# Side-chain replacements in a nanobody against RsmG

The target is the 16S rRNA methyltransferase RsmG from Cypionkella sp.: MRFENEVLPGWLNVSRETFSKLVEFSNLVEKWNPAINLVSKGGVADLWQRHVIDSAQLVFHIPEDAALYCDLGSGGGFPGIIMAVLAEEFVPEMHVVLVESDRRKSVFLAEAARHLGISPVIKTERIQDLAPQNADVLTARALAPFSELCGLASRHLRSSGLALFPKGANAQQELQVAQVGWLFDHTEIPSRTNPDAVIFSVRNIRHA

The starting binder is a 112-residue nanobody: EVQLVESGGGLVQAGGSLRLSCVASGITISNSALAWYRQPPGNERDWVATIIEDATDYADSVKGRFTVSRDNAKNTLYLQMNSLEPEDTATYYCWDLLRDIWGQGTLVTVSS

Computed backbone of the complex, before any changes:
Amino acid sequence: MRFENEVLPGWLNVSRETFSKLVEFSNLVEKWNPAINLVSKGGVADLWQRHVIDSAQLVFHIPEDAALYCDLGSGGGFPGIIMAVLAEEFVPEMHVVLVESDRRKSVFLAEAARHLGISPVIKTERIQDLAPQNADVLTARALAPFSELCGLASRHLRSSGLALFPKGANAQQELQVAQVGWLFDHTEIPSRTNPDAVIFSVRNIRHA
Amino acid sequence: EVQLVESGGGLVQAGGSLRLSCVASGITISNSALAWYRQPPGNERDWVATIIEDATDYADSVKGRFTVSRDNAKNTLYLQMNSLEPEDTATYYCWDLLRDIWGQGTLVTVSS
Repeated sequence: MRFENEVLPGWLNVSRETFSKLVEFSNLVEKWNPAINLVSKGGVADLWQRHVIDSAQLVFHIPEDAALYCDLGSGGGFPGIIMAVLAEEFVPEMHVVLVESDRRKSVFLAEAARHLGISPVIKTERIQDLAPQNADVLTARALAPFSELCGLASRHLRSSGLALFPKGANAQQELQVAQVGWLFDHTEIPSRTNPDAVIFSVRNIRHA
Repeated sequence: EVQLVESGGGLVQAGGSLRLSCVASGITISNSALAWYRQPPGNERDWVATIIEDATDYADSVKGRFTVSRDNAKNTLYLQMNSLEPEDTATYYCWDLLRDIWGQGTLVTVSS
């Protein structure tokens, strides 16, 4: 198993069971990826750091009392499956919803959940067609520019909800564009895994 | 007993065509995630094509030449291979991704 000897960074302490689920998930992604393109070829080569650990850092920004978490455009399960695994340990009362319109990727997410013994609700729908989710917390990773995410998040977050948007090197440019059409409160969290990346913590999204 | 059995391999001239079959027993393929892989002599298995629901995808090396399909009434997965090249020589396997079950393979040899 390629990932059995991987290590966690010092800031991420999980049980052996949780670590085993992260390893098992990584093996599933590697197995399925040639068949359905869950991550790029470069992403498979550096899967643990670039996707698993990068997703895992988000759990520390989930409010302890969050009841409903929604991941938009879950894709290969980053961050959605990683968050579902970590939530069992860190936010055990939180329900997880994964939204993915690609049927092939939804089948993978369901199989991964079954294999790992976790219970997210998987919604195979376009985000725009999905009824509002009223989530306490929402993530969207590698899905759309920040300004577009504001529209999607405002539909699916409850009024007091929190959006977490991981962004890469163009984060500040995307923020400036989003602020033309949208009003929101935000803070910026430096990524623990990529010095060129930031996580936007966003609340109170409404039209400008 | 769950089985996948490939057939239809053989010797063919470059530029020719073959149709591989993968017959499933003990499972129903209609809602499964299915793929074709191939193992060239002395090499590892490489992905060829996937069909999940009605969505298909192909390795770049076979796009436009190979077509994956299934016949739910016959519980059979197909791979239509056209414009075969010597580089397509391999043992071809079908794989049920959901159940992690492989067939035993069928050999395709493409002569120049």

The site is a helical surface of the target, where Trp32, Pro34, Ala35, Ile36 and Val107 offer nonpolar surface among the charges of Lys31, Arg103, Arg104, Glu111 and Arg114. The nanobody meets it with all three CDR loops and framework residue Trp47. Numbering runs sequentially along each chain rather than by an antibody scheme.

All structures and binding effects here are computed, and none has been tested experimentally. Each candidate is built on the current lead, initially the starting nanobody, and compared with it.

## E53W and L98E

I'd call E53W with L98E a predicted loss for binding. In the lead, CDR2's Glu53 forms a salt bridge with target Arg103, and CDR3's Leu98 rests against target Trp32 and Glu111. The candidate has no reliable placement, so I can only infer the trouble: tryptophan gives up the charge pair, while glutamate brings a negative charge toward Glu111.

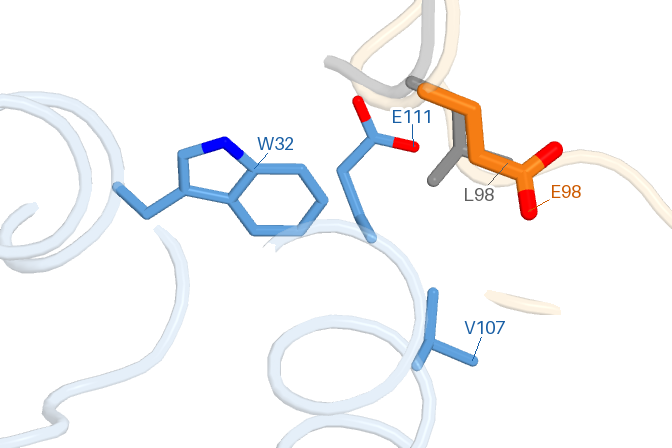
L98E beside target Trp32, Val107 and Glu111, with the old side chain gray, the new one orange and target residues blue. These views use one predicted model apiece and draw its polar contacts as dashes; only those that persist from model to model count as bonds in the text.

## I52V and E53H

Here's how the I52V, E53H candidate comes out: it is predicted to bind worse. The binder's Ile52 lies against target Arg104 and Val107, and valine has less reach. Histidine, mostly neutral, is a poor substitute for glutamate opposite Arg103. Either could be responsible, and the model offers no dependable complex to inspect.

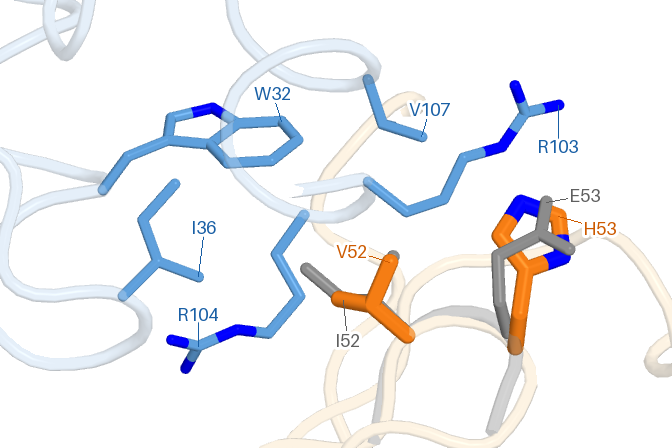
I52V and E53H, overlaid on the earlier pose, with target Trp32, Ile36, Arg103, Arg104 and Val107.

## D57E and W95F

D57E with W95F leaves predicted affinity about as it is, so the lead stays. Glu57 in CDR2 keeps the salt bridge that aspartate makes with target Arg104, suggesting some latitude in length. In CDR3, Phe95 only grazes target Lys31, which the larger tryptophan lies against, and the binder's Asp100 loses its salt bridge to that lysine. The contacts don't explain why these losses cost so little.

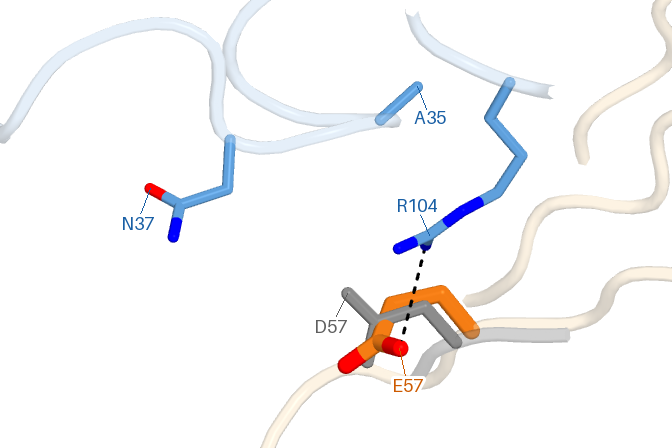
D57E with target Ala35, Asn37 and Arg104.

## L97D and L98F

With L97D and L98F in place, modeled binding is weaker than for the current lead, and no convincing pose emerges. Both CDR3 leucines originally touch target Trp32. Phenylalanine preserves that nonpolar character, whereas aspartate would have to shed water beside an aromatic ring. I suspect the aspartate, though this pair alone can't separate them.

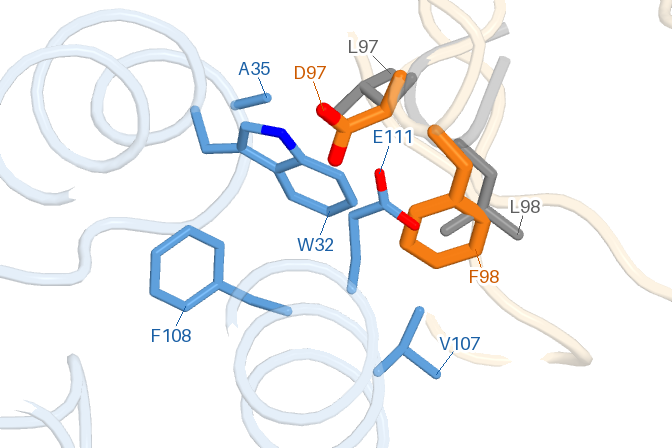
L98F and L97D, overlaid on the earlier pose, with target Trp32, Ala35, Val107, Phe108 and Glu111.

## A33R and A55Y

The A33R and A55Y combination is predicted to hurt binding. Ala33 in CDR1 sets its methyl group against target Trp32, and Ala55 in CDR2 does the same against target Arg104. Both replacements are far larger, and arginine adds positive charge facing an already basic site. Crowding is plausible, but the complex is too uncertain to locate it.

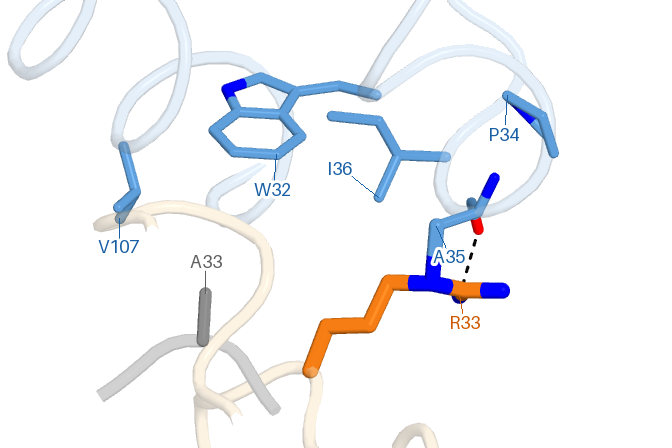
A33R with target Trp32, Pro34, Ala35, Ile36 and Val107.

## T50I and A55Q

If T50I and A55Q go into this binder, the target is expected to find it a looser partner. Thr50 in CDR2 touches target Ala35 and hydrogen-bonds to its backbone. Isoleucine keeps the branched shape without the hydroxyl, while glutamine puts a long polar group where alanine meets Arg104. With no settled pose, the missing hydroxyl is only a likely contributor.

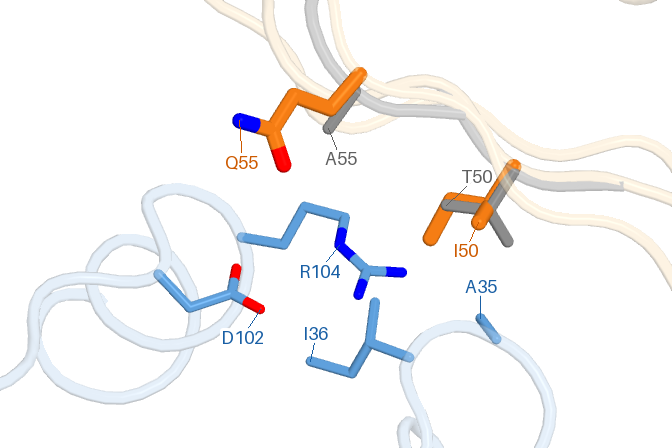
T50I and A55Q, overlaid on the earlier pose, with target Ala35, Ile36, Asp102 and Arg104.

## A33D and L97Y

I'd count A33D with L97Y as a setback for predicted binding. The binder's Ala33 and Leu97 both give target Trp32 a hydrocarbon surface to lean on. This candidate offers a carboxylate and a bulky phenol instead, and cannot be positioned with confidence. My reading is that charge or bulk disturbs the fit around the indole.

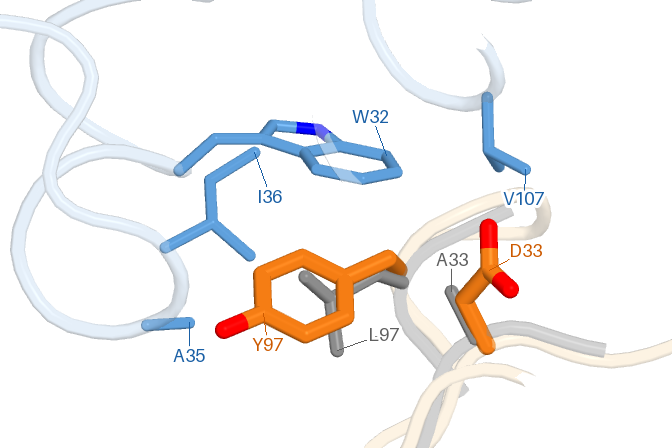
A33D and L97Y, overlaid on the earlier pose, with target Trp32, Ala35, Ile36 and Val107.

## T50L and L98K

The story for T50L with L98K is weaker predicted binding. Leucine cannot reproduce Thr50's hydrogen bond to target Ala35. Lys98 could in principle pair with target Glu111, but it also takes away leucine's branched surface beside Trp32. No trustworthy pose supports such a pairing.

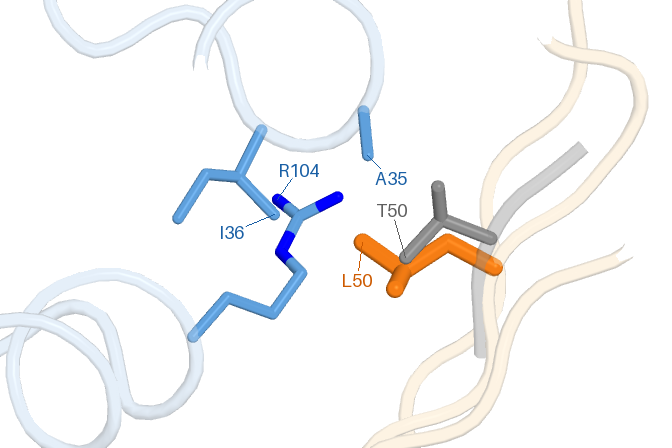
T50L with target Ala35, Ile36 and Arg104.

## I52L and A55M

I52L together with A55M lowers predicted affinity and leaves the docking unresolved. Leucine matches isoleucine's size but moves the branch, which could alter the fit against target Arg104 and Val107. Methionine extends well beyond Ala55 beside the same arginine. Both remain nonpolar, so I suspect shape.

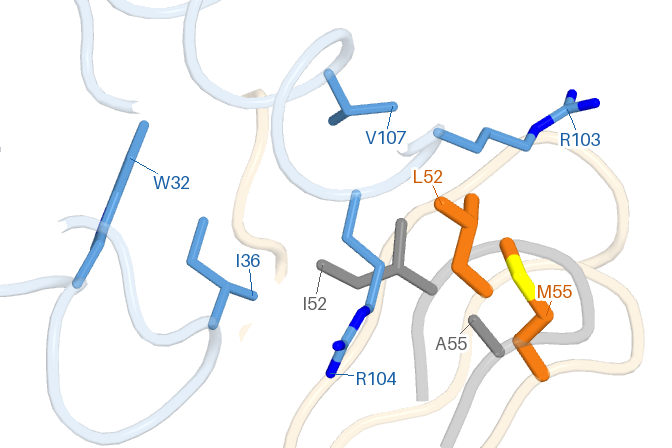
I52L and A55M with target Trp32, Ile36, Arg103, Arg104 and Val107.

## T50K and W95D

With T50K and W95D, computed binding falls below that of the current lead. Lysine is much longer than the threonine that reaches target Ala35's backbone. Aspartate might attract target Lys31, but it sacrifices the broad ring that Trp95 lays against it. The model finds no firm arrangement for these new charges.

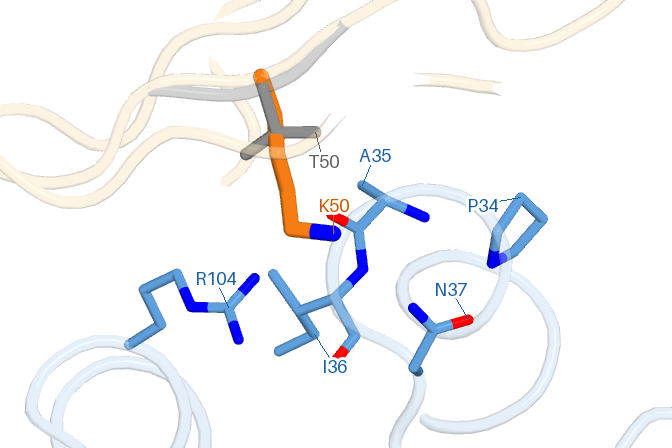
T50K, overlaid on the earlier pose, with target Pro34, Ala35, Ile36, Asn37 and Arg104.

## T50S and A55T

The T50S and A55T pair harms predicted binding, again without a well-defined complex. Serine retains a hydroxyl that could reach target Ala35 but lacks threonine's methyl, while Thr55 adds a polar branch beside target Arg104. A hydroxyl at position 50 may be insufficient by itself, or the cost may lie at 55.

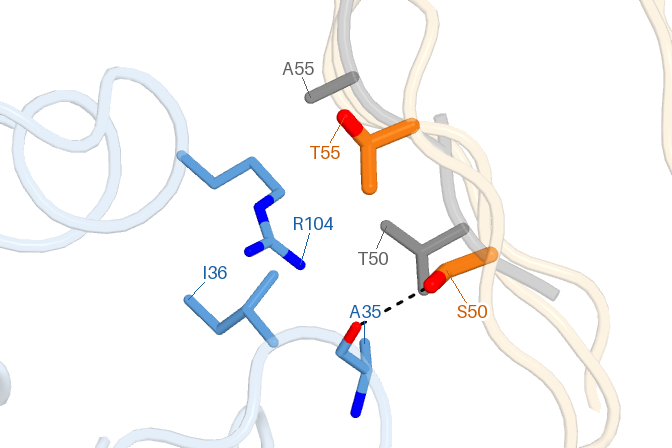
T50S and A55T with target Ala35, Ile36 and Arg104.

## A33L and T50N

Given A33L and T50N, the nanobody is modeled as a looser partner, with its position in doubt. Leucine needs more room than Ala33 against target Trp32. Asparagine can hydrogen-bond, but with different reach and geometry from Thr50 at target Ala35. I infer a close fit here, without knowing which replacement upsets it.

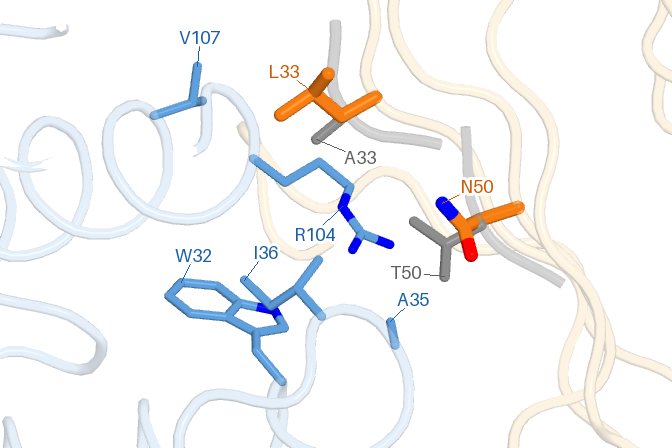
T50N and A33L with target Trp32, Ala35, Ile36, Arg104 and Val107.

## A55V and D100T

I'd put A55V with D100T down as a predicted loss. Valine modestly enlarges the nonpolar group facing target Arg104. Threonine removes the charge behind Asp100's salt bridge to target Lys31, and the pose becomes unreliable. That charge is a natural suspect, although the W95F-containing candidate loses the bridge at little apparent cost.

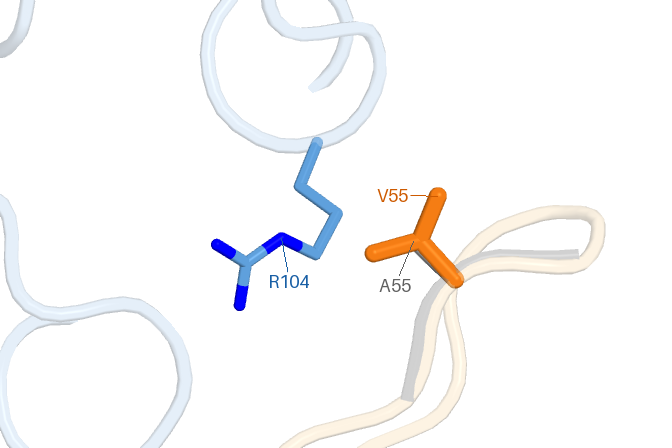
A55V, overlaid on the earlier pose, with target Arg104.

## A55V and L98F

Here's the result for A55V with L98F: it is predicted to bind better, and becomes the current lead. Val55 contacts target Arg103 as well as Arg104. Phe98 keeps leucine's contacts with target Trp32 and Glu111 and extends to Val107, which the binder's Glu53 now touches too. Fuller nonpolar coverage probably explains the gain, though I can't divide the credit.

Each replacement also appears in an earlier, unfavorable pair, which points toward their partners there, D100T and L97D, as the liabilities.

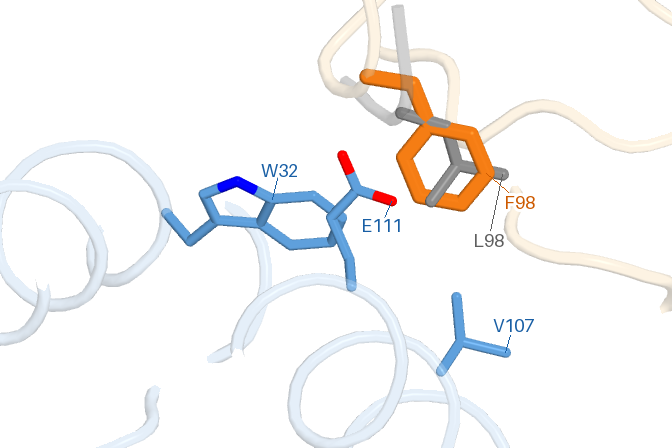
L98F with target Trp32, Val107 and Glu111.

## L97M and R99H

L97M with R99H improves predicted affinity greatly, and both carry forward into the new lead. Met97 maintains leucine's contact with target Trp32 and also reaches Ala35, plausibly because its unbranched, flexible chain follows the surface more closely. Neither arginine nor histidine at binder position 99 makes a persistent target contact. Removing that positive charge could still matter near a basic site, or alter the loop, so methionine can't take sole credit.

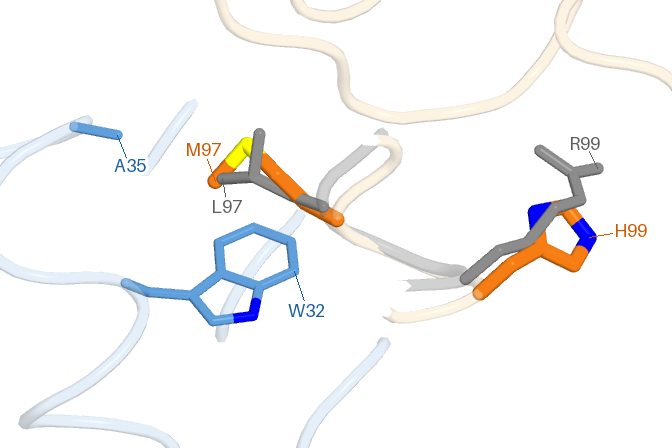
L97M and R99H with target Trp32 and Ala35.

## D57H and D100N

With D57H and D100N in place, predicted binding is far weaker than for the current lead. The binder's Asp57 lies against target Arg104 and pairs with its charge, as Asp100 does with Lys31. Both replacements remove a negative charge, and the model no longer settles on a pose. Lost charge complementarity seems the likeliest cause.

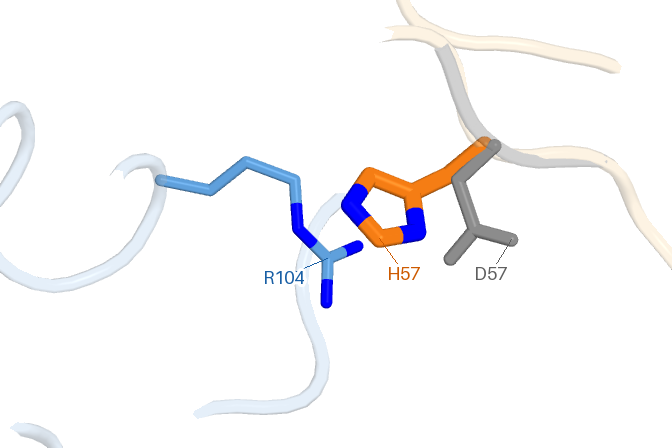
D57H, overlaid on the earlier pose, with target Arg104.

## E53I and D57N

The E53I and D57N combination hurts predicted binding badly. Glu53 lies along target Arg103 and Val107 and forms a salt bridge with the arginine; isoleucine only brushes them. Asn57 still touches target Arg104, but a neutral hydrogen bond replaces the salt bridge. Since the nanobody still docks, this is clearer evidence that CDR2's acidic residues matter, at least jointly.

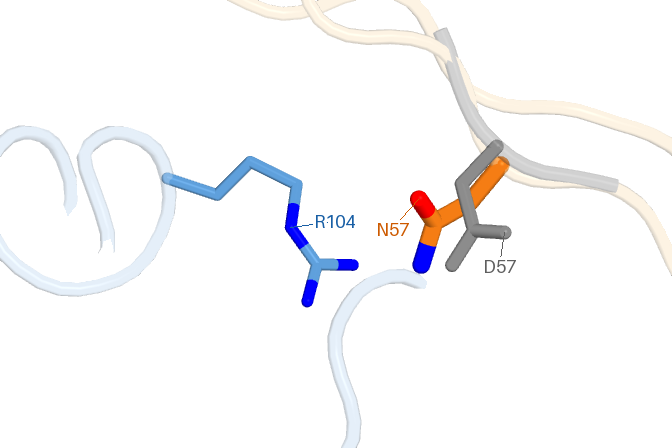
D57N with target Arg104.

## E53D and F98Q

With E53D and F98Q engineered in, the target is predicted to find a looser partner, so the lead stands. Asp53 preserves the salt bridge to target Arg103, and Gln98 still meets target Trp32 and Glu111. Both, however, lose contact with Val107. That suggests charge pairing alone is not enough, and that covering this valine contributes.

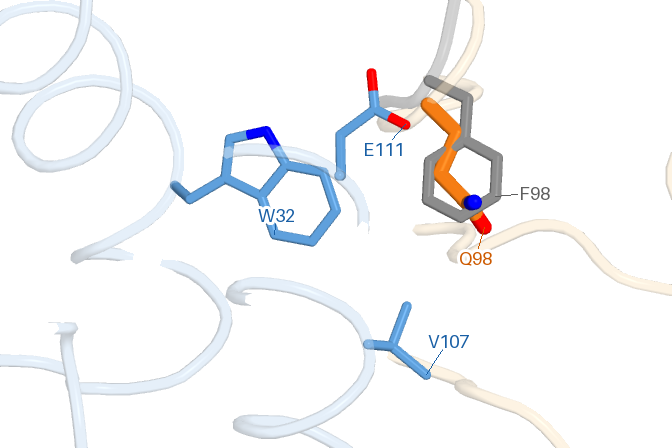
F98Q with target Trp32, Val107 and Glu111.

## The resulting nanobody

The best design overall carries A55V, L97M, L98F and R99H: EVQLVESGGGLVQAGGSLRLSCVASGITISNSALAWYRQPPGNERDWVATIIEDVTDYADSVKGRFTVSRDNAKNTLYLQMNSLEPEDTATYYCWDMFHDIWGQGTLVTVSS

It is predicted to bind far better than the starting nanobody, with a confidently modeled interface.

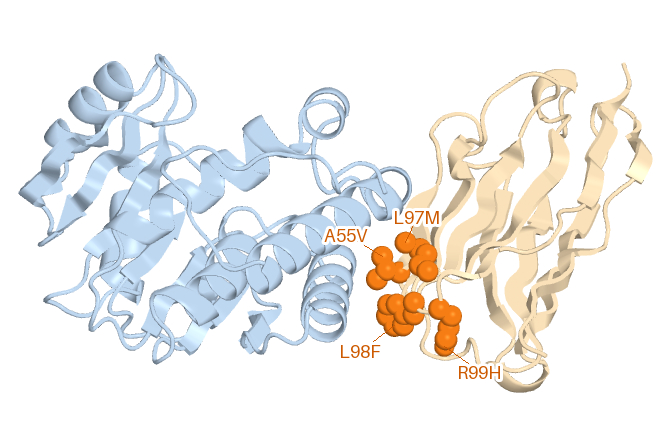
The whole final complex, with the target pale blue, the binder pale orange and side chains that differ from the start as orange spheres.

## What this target wants from a binder

The predictions favor a fitted nonpolar surface around target Trp32: small Ala33, aromatic Trp95, flexible Met97 reaching toward target Ala35, and Phe98 extending to target Val107. The binder's Ile52 also covers that valine, and compact Val55 lies against target Arg103 and Arg104. Framework Tyr37 and Trp47 meet target Pro34, while Thr50 hydrogen-bonds to the backbone of target Ala35. His99 accompanies the large predicted gain without a clear interface role.

They also favor acids opposite the target's basic residues: Glu53 for Arg103, Asp57 for Arg104 and Asp100 for Lys31. Glutamate appears tolerable at 57, while at 53 its length seems useful for reaching Val107.

The predictions argue against neutralizing those acids, putting charges at binder positions 33, 97 or 98, enlarging Ala33, or replacing Thr50 or Ile52. Because every replacement comes paired with another, these are inferred preferences, and a side chain that fares poorly with one partner may do well with a different one.